# Mutations in a nanobody directed at HapK

The target was the REDY-like protein HapK from Pseudomonadota.

Target sequence: MTTVIVLFNLKPGVSVADYERFARETDLPIVNKLPSVNHFEVLRSTGLLGGGNAPFQYIEILRLKSLEALGNDVSSDTMKRVAAEFRKLADNPQFILTESVGAQQ

Starting nanobody, numbered sequentially: QVQLQESGGGLVQPGGSLRLSCAASGSNIRRNLMGWYRQAPGKQREPVAISLNPRYIFYAEPVKGRFTISRDNAQNKVYLQMNSLKPEDTAVYYCWLLRQQTLESSWGQGTQVTVSS

A model of the two together, with the target as the first chain:
């Protein structure tokens, strides 16, 4: 199973409230309905376990049913607008392709 | 921005072969997902072959064993070798790139492949 991990901070001047409104009202509902997507969640960092600041404010977890189906899903006009809005809010997001190390599905 | 240019399409008889080529500019293919999709008349565009990296390659079931995707990172090109072509392979074939940093897709203009006698 392919999981995309997205790590980012907000761009300077972008408020947490504005980003999280976009996440709740636009990003999460739309991405979770994509045919290629099994599950999508957005996590806000609350700090390191032992104290101090986390290296990234936000972590997104995108669990895909199939990576090959994602190409059509992200090419729609709707997803182009969602991606464009995300790019206005996130500062140089890092997209990491991962596979499970176990046998779980 | 990213531009993709396909070539190598054409008319071929059943059982024949074609080699599609895709030249990319504006982005380094080494760091991105590259692939081929196809669209037959009246059907949805479907994935054919996708190269994530040298160790992870997807092929659609109807083309396994007949089609081979490959990359030339030095020339920034991706290829699709199509052997044992069938009439059902008739479609417009699109080169596809997914930018790893943004998940933005780029598509070529497409090249027609027609398998007919």
């Amino acid at each position: 199973m392919t999981t995309v991990i997205v790590l980012f901070n907000l761009k300077p001047g972008v408020s947490v409230a504005d980003y999280e409104r976009f996440a709740r009202e636009t990003d999460l509902p739309i991405v979770n309905k994509l045919p290629s997507v099994n599950h999508f969640e957005v996590l806000r960092s609350t700090g390191l376990l032992g104290g101090g600041n986390a290296p990234f404010q936000y972590i997104e977890i995108l669990r895909l049913k199939s990576l090959e189906a994602l190409g059509n899903d992200v090419s729609s006009d709707t997803m182009k607008r969602v991606a464009a809005e995300f790019r206005k809010l996130a500062d140089n997001p890092q997209f990491i392709l991962t596979e499970s190390v176990g046998a779980q599905q | 921005q990213v531009q993709l240019q396909e070539s190598g399409g054409g008319l071929v008889q059943p059982g024949g072969s074609l080699r599609l080529s895709c030249a990319a500019s504006g982005s380094n293919i080494r760091r991105n997902l590259m692939g081929w999709y196809r669209q037959a008349p009246g059907k949805q565009r479907e994935p054919v072959a996708i190269s994530l990296n040298p160790r992870y390659i997807f092929y659609a079931e109807p083309v396994k064993g007949r089609f081979t995707i490959s990359r030339d990172n030095a020339q920034n090109k991706v290829y699709l070798q199509m052997n044992s072509l069938k009439p059902e392979d008739t479609a417009v074939y699109y080169c596809w790139l997914l930018r790893q940093q943004t998940l933005e897709s780029s598509w070529g203009q497409g090249t027609q492949v027609t398998v007919s006698s």

All structures and changes in binding were computed predictions, not laboratory measurements.

## Leucine 103 to phenylalanine

In CDR3 of the starting design, the first reference, Leu103 rested against target Phe95. With phenylalanine there, predicted binding was essentially unchanged. The ring also reached target Val4 and Leu70, without evident benefit, and was not kept.

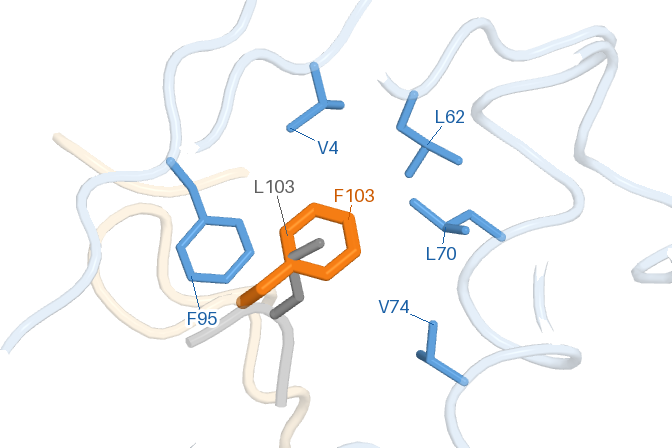
Leucine 103 (gray) to phenylalanine (orange), with target Val4, Leu62, Leu70, Val74 and Phe95 (blue). Dashes in these pictures mark polar contacts in a single prediction; the text counts only contacts that most of the models share.

## Phenylalanine 58 to tyrosine, leucine 103 to phenylalanine

The same mutation was paired with one at CDR2 Phe58, which lay against target Glu68. The variant scored level with the reference and was set aside. Tyr58 only grazed Glu68, while Phe103 met target Leu70, Val74 and Phe95.

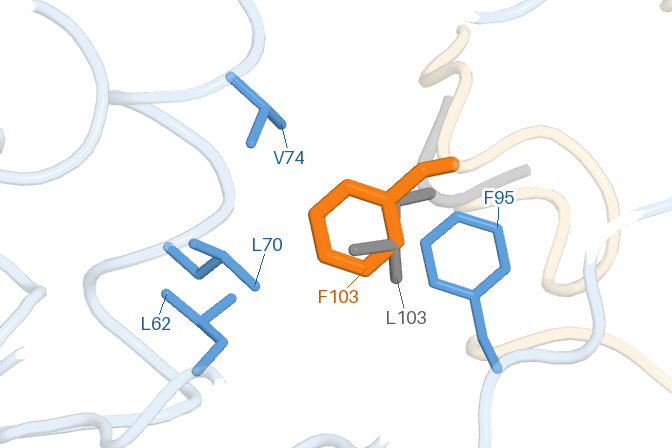
Leucine 103 to phenylalanine, with target Leu62, Leu70, Val74 and Phe95.

## Isoleucine 50 to valine, leucine 52 to isoleucine, glutamate 104 to tyrosine

In CDR2, Ile50 contacted target Glu68, and Leu52 target Leu67 and Leu97; CDR3 Glu104 formed a salt bridge with target Arg87. Predicted binding was greatly reduced. No reliable complex emerged, so the lost charge pair was only one possible cause.

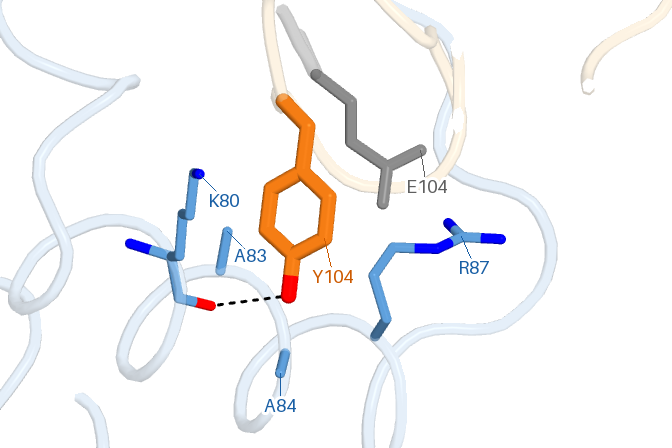
Glutamate 104 to tyrosine, with target Lys80, Ala83, Ala84 and Arg87.

## Glutamine 101 to tryptophan, threonine 102 to methionine, glutamate 104 to tryptophan

Near the Glu104 salt bridge, CDR3 Gln101 and Thr102 brushed target Phe95. The mutations were predicted to be tolerated but were not retained. Trp101 met target Phe95, Met102 target Arg87, and Trp104 target Lys80 and Ala84, perhaps offsetting the missing salt bridge.

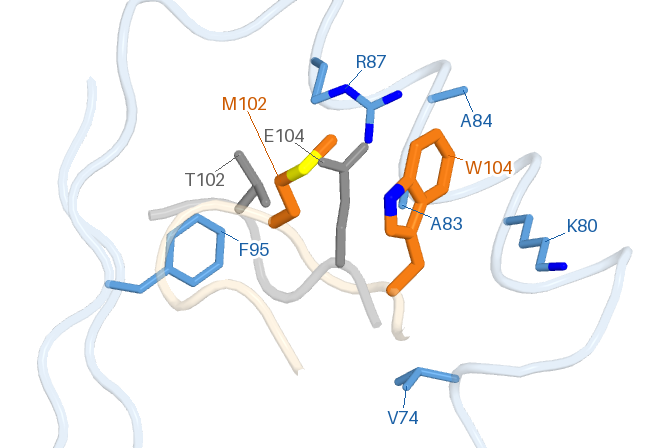
Glutamate 104 to tryptophan and threonine 102 to methionine, with target Lys80, Ala84 and Arg87.

## Leucine 52 to isoleucine, leucine 103 to isoleucine, glutamate 104 to tryptophan

The original residues touched target Leu67, Leu97, Phe95 and Arg87. This variant scored below the reference. It could not be placed with confidence, leaving no contacts to explain the decline.

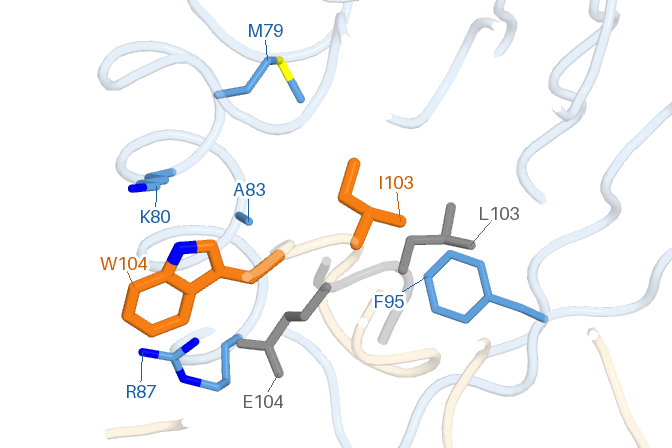
Leucine 103 to isoleucine and glutamate 104 to tryptophan, with target Lys80, Arg87 and Phe95.

## Isoleucine 50 to arginine, phenylalanine 58 to valine, serine 105 to threonine

Binder Ile50 and Phe58 contacted target Glu68, while CDR3 Ser105 skimmed target Gly71, Val74 and Ser75. The combination was computed to be unfavorable. Its binding geometry was uncertain, and no single mutation could be blamed.

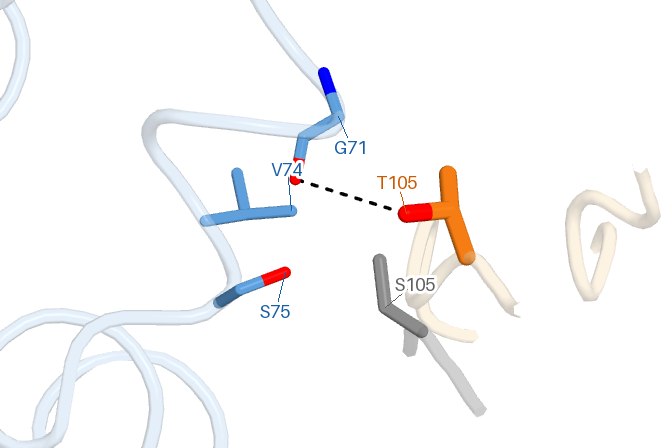
Serine 105 to threonine, with target Gly71, Val74 and Ser75.

## Phenylalanine 58 to tyrosine, glutamine 101 to threonine, leucine 103 to phenylalanine, serine 105 to glycine

The earlier pair, facing target Glu68 and Phe95, was joined by mutations at two lightly engaged CDR3 positions. Predicted affinity was higher, and this variant became the reference.

Phe103 now lay among target Val4, Leu62, Leu70, Val74 and Phe95, a hydrophobic patch spanning strands and helix. Framework Tyr37 and Trp107 gained contact with target Gly71, although Arg45 lost a hydrogen bond to target Asn72. Because the pair alone had been neutral, Thr101 or Gly105 probably contributed, perhaps by letting the ring settle deeper.

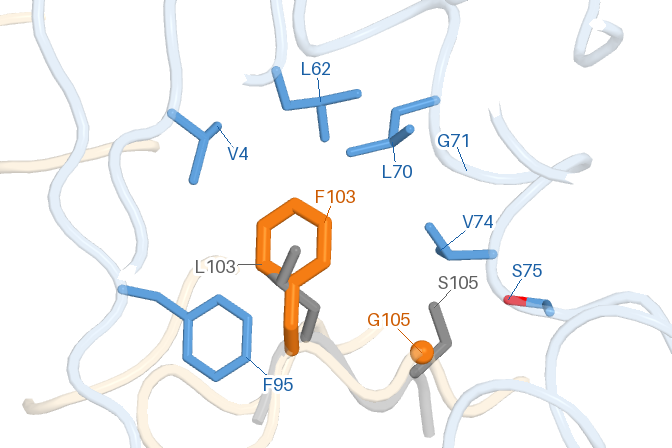
Leucine 103 to phenylalanine and serine 105 to glycine, with target Val4, Leu62, Leu70, Val74 and Phe95.

## Arginine 31 to threonine

Arg31 in CDR1 had no persistent target contact. Its replacement left predicted binding about the same and was not adopted. Threonine was equally unengaged.

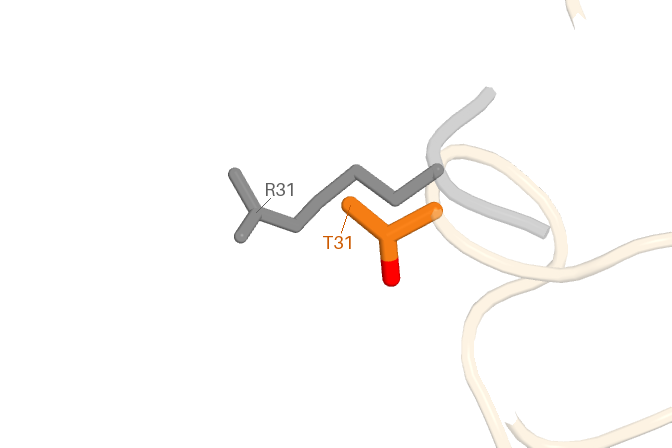
Arginine 31 to threonine, with no target residue nearby.

## Isoleucine 29 to valine, asparagine 32 to aspartate

Neither CDR1 residue consistently touched HapK. Together, the mutations were predicted to be advantageous and entered the reference. The new residues also stayed off the target, and binder Trp107 lost its hydrogen bond to target Ser75, so the contacts did not explain the gain.

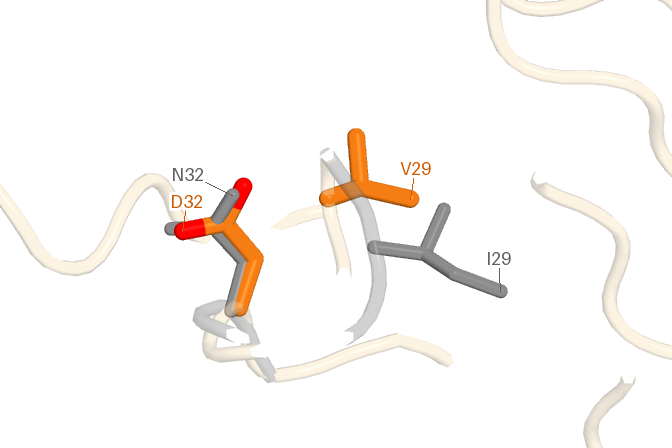
Isoleucine 29 to valine and asparagine 32 to aspartate, with the old binder overlaid on the new pose and no target residue nearby.

## Asparagine 28 to proline, leucine 33 to alanine, methionine 34 to valine

Of these CDR1 residues, only Leu33 engaged the target, at Leu67. Predicted affinity was lower. Both Ala33 and binder Tyr56 lost contact with Leu67, a possible cause that could not be assigned to one mutation.

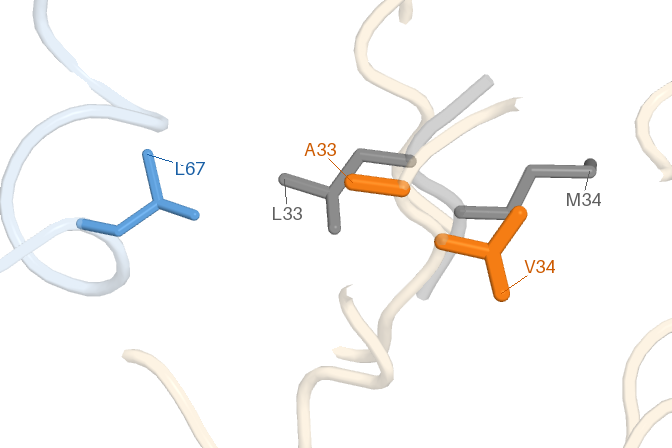
Leucine 33 to alanine and methionine 34 to valine, with target Leu67.

## Threonine 102 to phenylalanine

CDR3 Thr102 leaned on target Arg87. Phenylalanine was predicted to be damaging. It kept that contact and added target Pro93, so the contacts offered no clear explanation; a rigid ring may have fitted poorly where flexible methionine had been tolerated in combination.

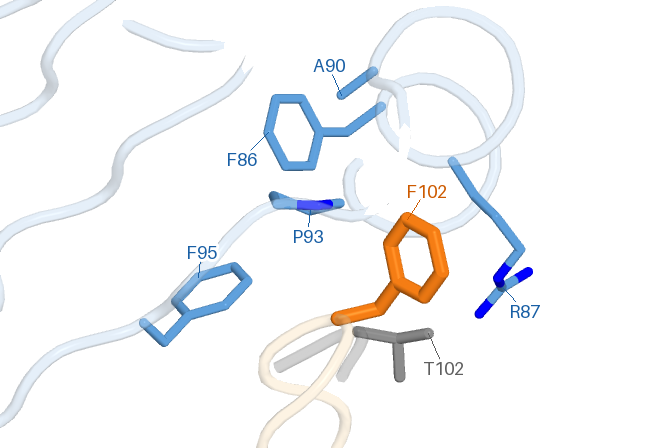
Threonine 102 to phenylalanine, with target Arg87, Pro93 and Phe95.

## Leucine 33 to valine, glycine 105 to serine

Binder Leu33 contacted target Leu67, and Gly105 lightly touched target Val74, Ser75 and Lys80. The variant scored below the reference. Val33 no longer held Leu67, Phe103 lost target Val74, and binder Trp96 lost a hydrogen bond to target Ser75. Either mutation could have been responsible.

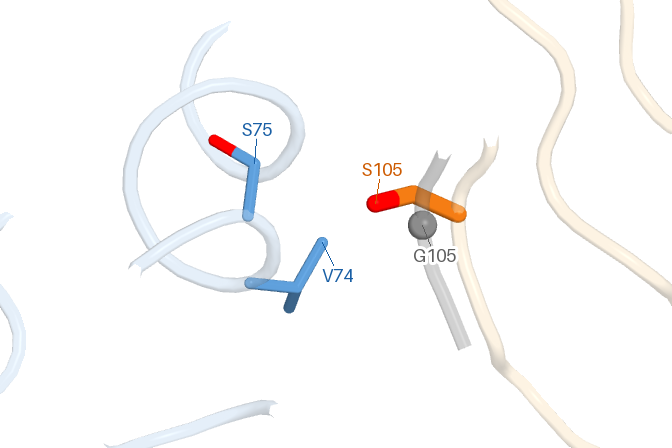
Glycine 105 to serine, with target Val74 and Ser75.

## Asparagine 28 to proline

CDR1 Asn28, which lacked stable target contacts, was mutated alone. The change was computed to be neutral and was not kept. Proline likewise stayed clear of HapK, and probably had not driven the decline of the CDR1 triple variant.

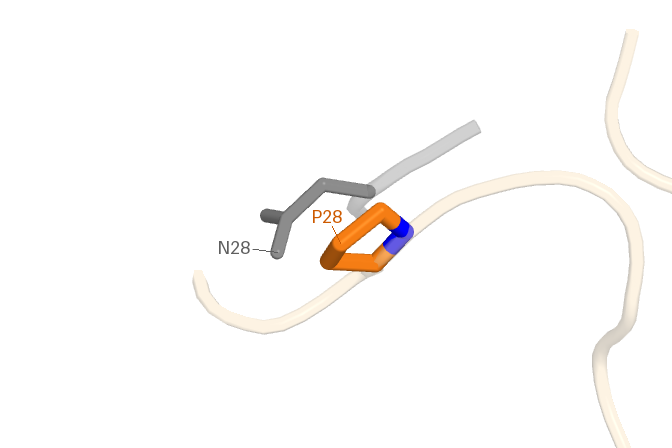
Asparagine 28 to proline, with no target residue nearby.

## Methionine 34 to valine

CDR1 Met34 also lay outside the interface. With valine, predicted binding was reduced. Val34 made no lasting contact, but binder Tyr56 again lost target Leu67, suggesting an indirect effect on loop arrangement in this background.

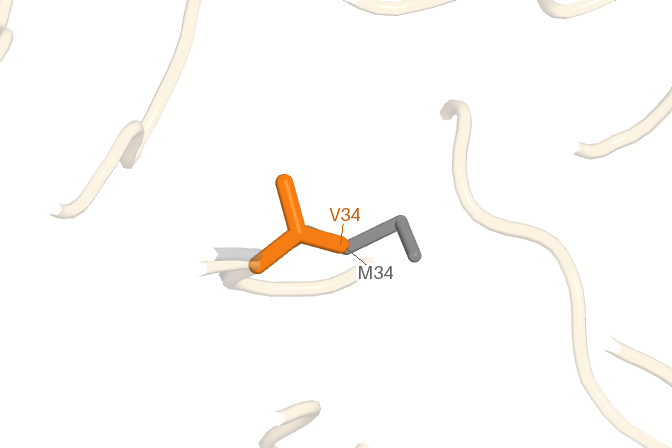
Methionine 34 to valine, with no target residue nearby.

## Glycine 105 to serine

Serine was restored alone in CDR3, where glycine skirted target Val74, Ser75 and Lys80. The reversion was computed to be unfavorable. Serine itself made little contact. Binder Arg45 and Trp107 regained hydrogen bonds, but Tyr37 lost its packing against target Gly71, and Trp96 its bond to target Ser75. Even a small side chain apparently shifted the nanobody on the helix.

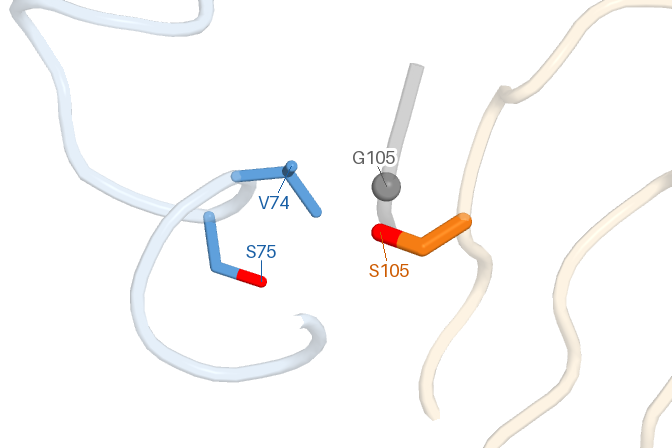
Glycine 105 to serine, with target Val74 and Ser75.

## Arginine 30 to serine, leucine 33 to alanine, leucine 52 to glycine

In CDR1, Arg30 had no regular target partner and Leu33 contacted target Leu67; CDR2 Leu52 by now only grazed target Leu97. Predicted binding was improved, making this the reference.

The smaller residues made little or no contact, but binder Tyr56 gained a hydrogen bond to the backbone of target Leu67 and packed against target Leu97. Removing bulk may have made room for this tyrosine, although the mutations were not separated.

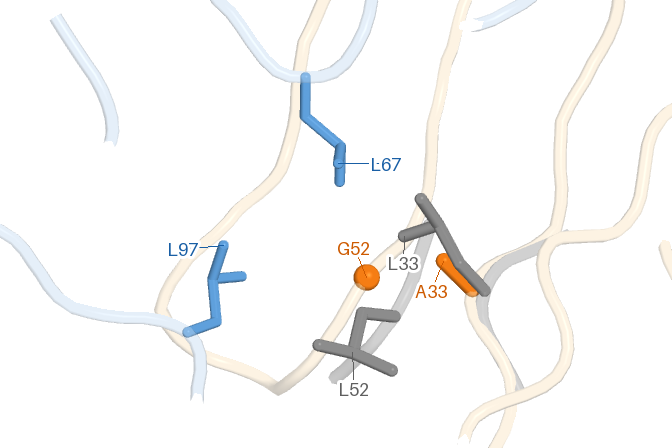
Leucine 33 to alanine and leucine 52 to glycine, with target Leu67 and Leu97.

## Glycine 105 to tyrosine

Binder Gly105 still brushed target Val74, Ser75 and Lys80. Tyrosine scored far below the reference. It contacted target Leu70, Gly71 and Val74 and hydrogen-bonded to the Leu67 backbone. However, binder Tyr37 and Trp96 lost target Gly71, and Trp96 its bond to target Ser75, suggesting that the ring displaced more valuable interactions.

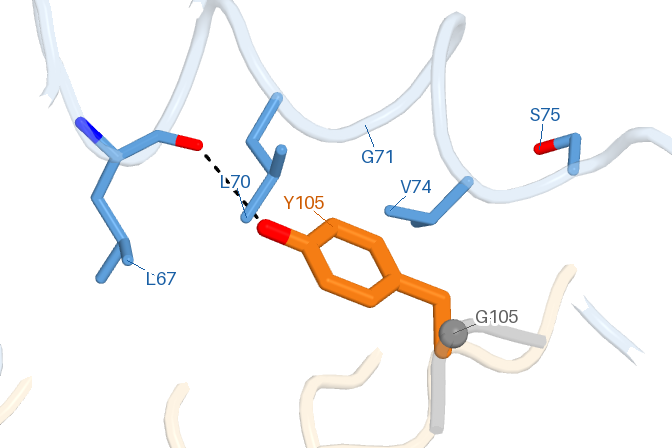
Glycine 105 to tyrosine, with target Leu67, Leu70, Gly71, Val74 and Ser75.

## Asparagine 53 to serine

CDR2 Asn53 made marginal contact with target Leu97. Predicted affinity was lower with serine. The same faint contact remained, leaving the loss unexplained.

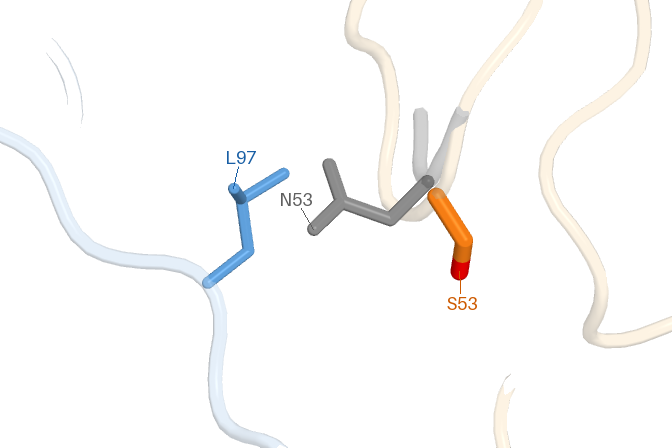
Asparagine 53 to serine, with target Leu97.

## Methionine 34 to valine, alongside Ser30, Ala33 and Gly52

Binder Met34, still without a stable target contact, was mutated again. This time valine was predicted to be advantageous and was retained. No contact change explained the reversal; the smaller residues at 30, 33 and 52 may have altered which side chain best supported the loops.

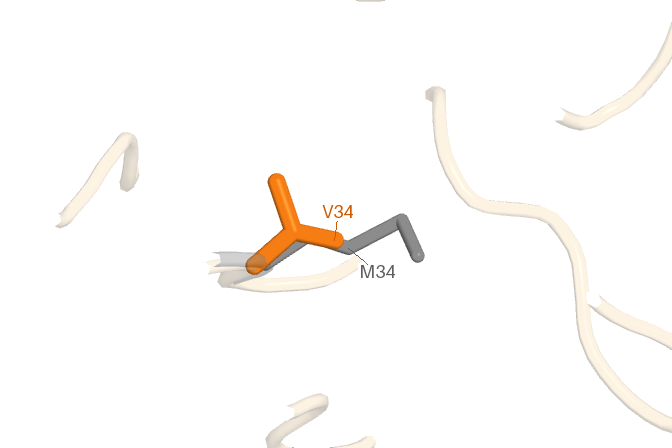
Methionine 34 to valine, with no target residue nearby.

## What the predictions favored

This last variant was the best overall and scored far above the start, with a confidently predicted interface. It carried Val29, Ser30, Asp32, Ala33, Val34, Gly52, Tyr58, Thr101, Phe103 and Gly105.

Final sequence: QVQLQESGGGLVQPGGSLRLSCAASGSNVSRDAVGWYRQAPGKQREPVAISGNPRYIYYAEPVKGRFTISRDNAQNKVYLQMNSLKPEDTAVYYCWLLRQTTFEGSWGQGTQVTVSS

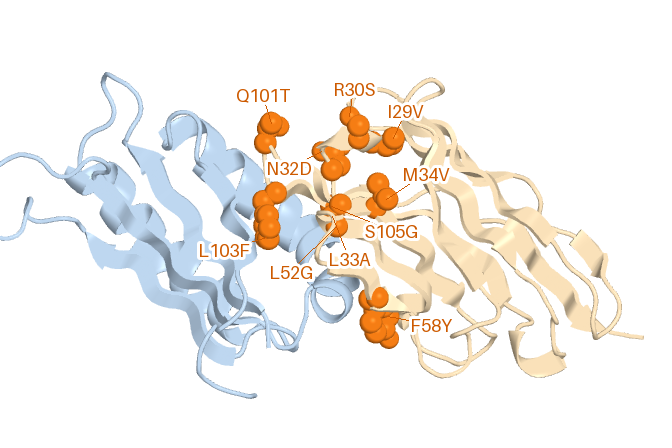
The final complex, with HapK pale blue, the nanobody pale orange and mutated side chains as orange spheres.

The predictions favored a largely aromatic surface along the helical stretch from target Leu67 to Ser75. Binder Tyr37, Trp96 and Trp107 covered target Gly71, while Pro47, Ile50 and Tyr58 surrounded target Glu68. Tyr56 combined hydrogen bonding with packing against target Leu67 and Leu97. In CDR3, hydrophobic Phe103 occupied the patch around target Phe95, and acidic Glu104 paired with target Arg87, although that salt bridge was dispensable in one combination.

Small binder residues were favored alongside these contacts: glycine at 105 and, as a group, Ser30, Ala33 and Gly52, after which Val34 became beneficial. The predictions argued against serine or tyrosine at 105, phenylalanine at 102 and serine at 53, even where the new side chain added contacts.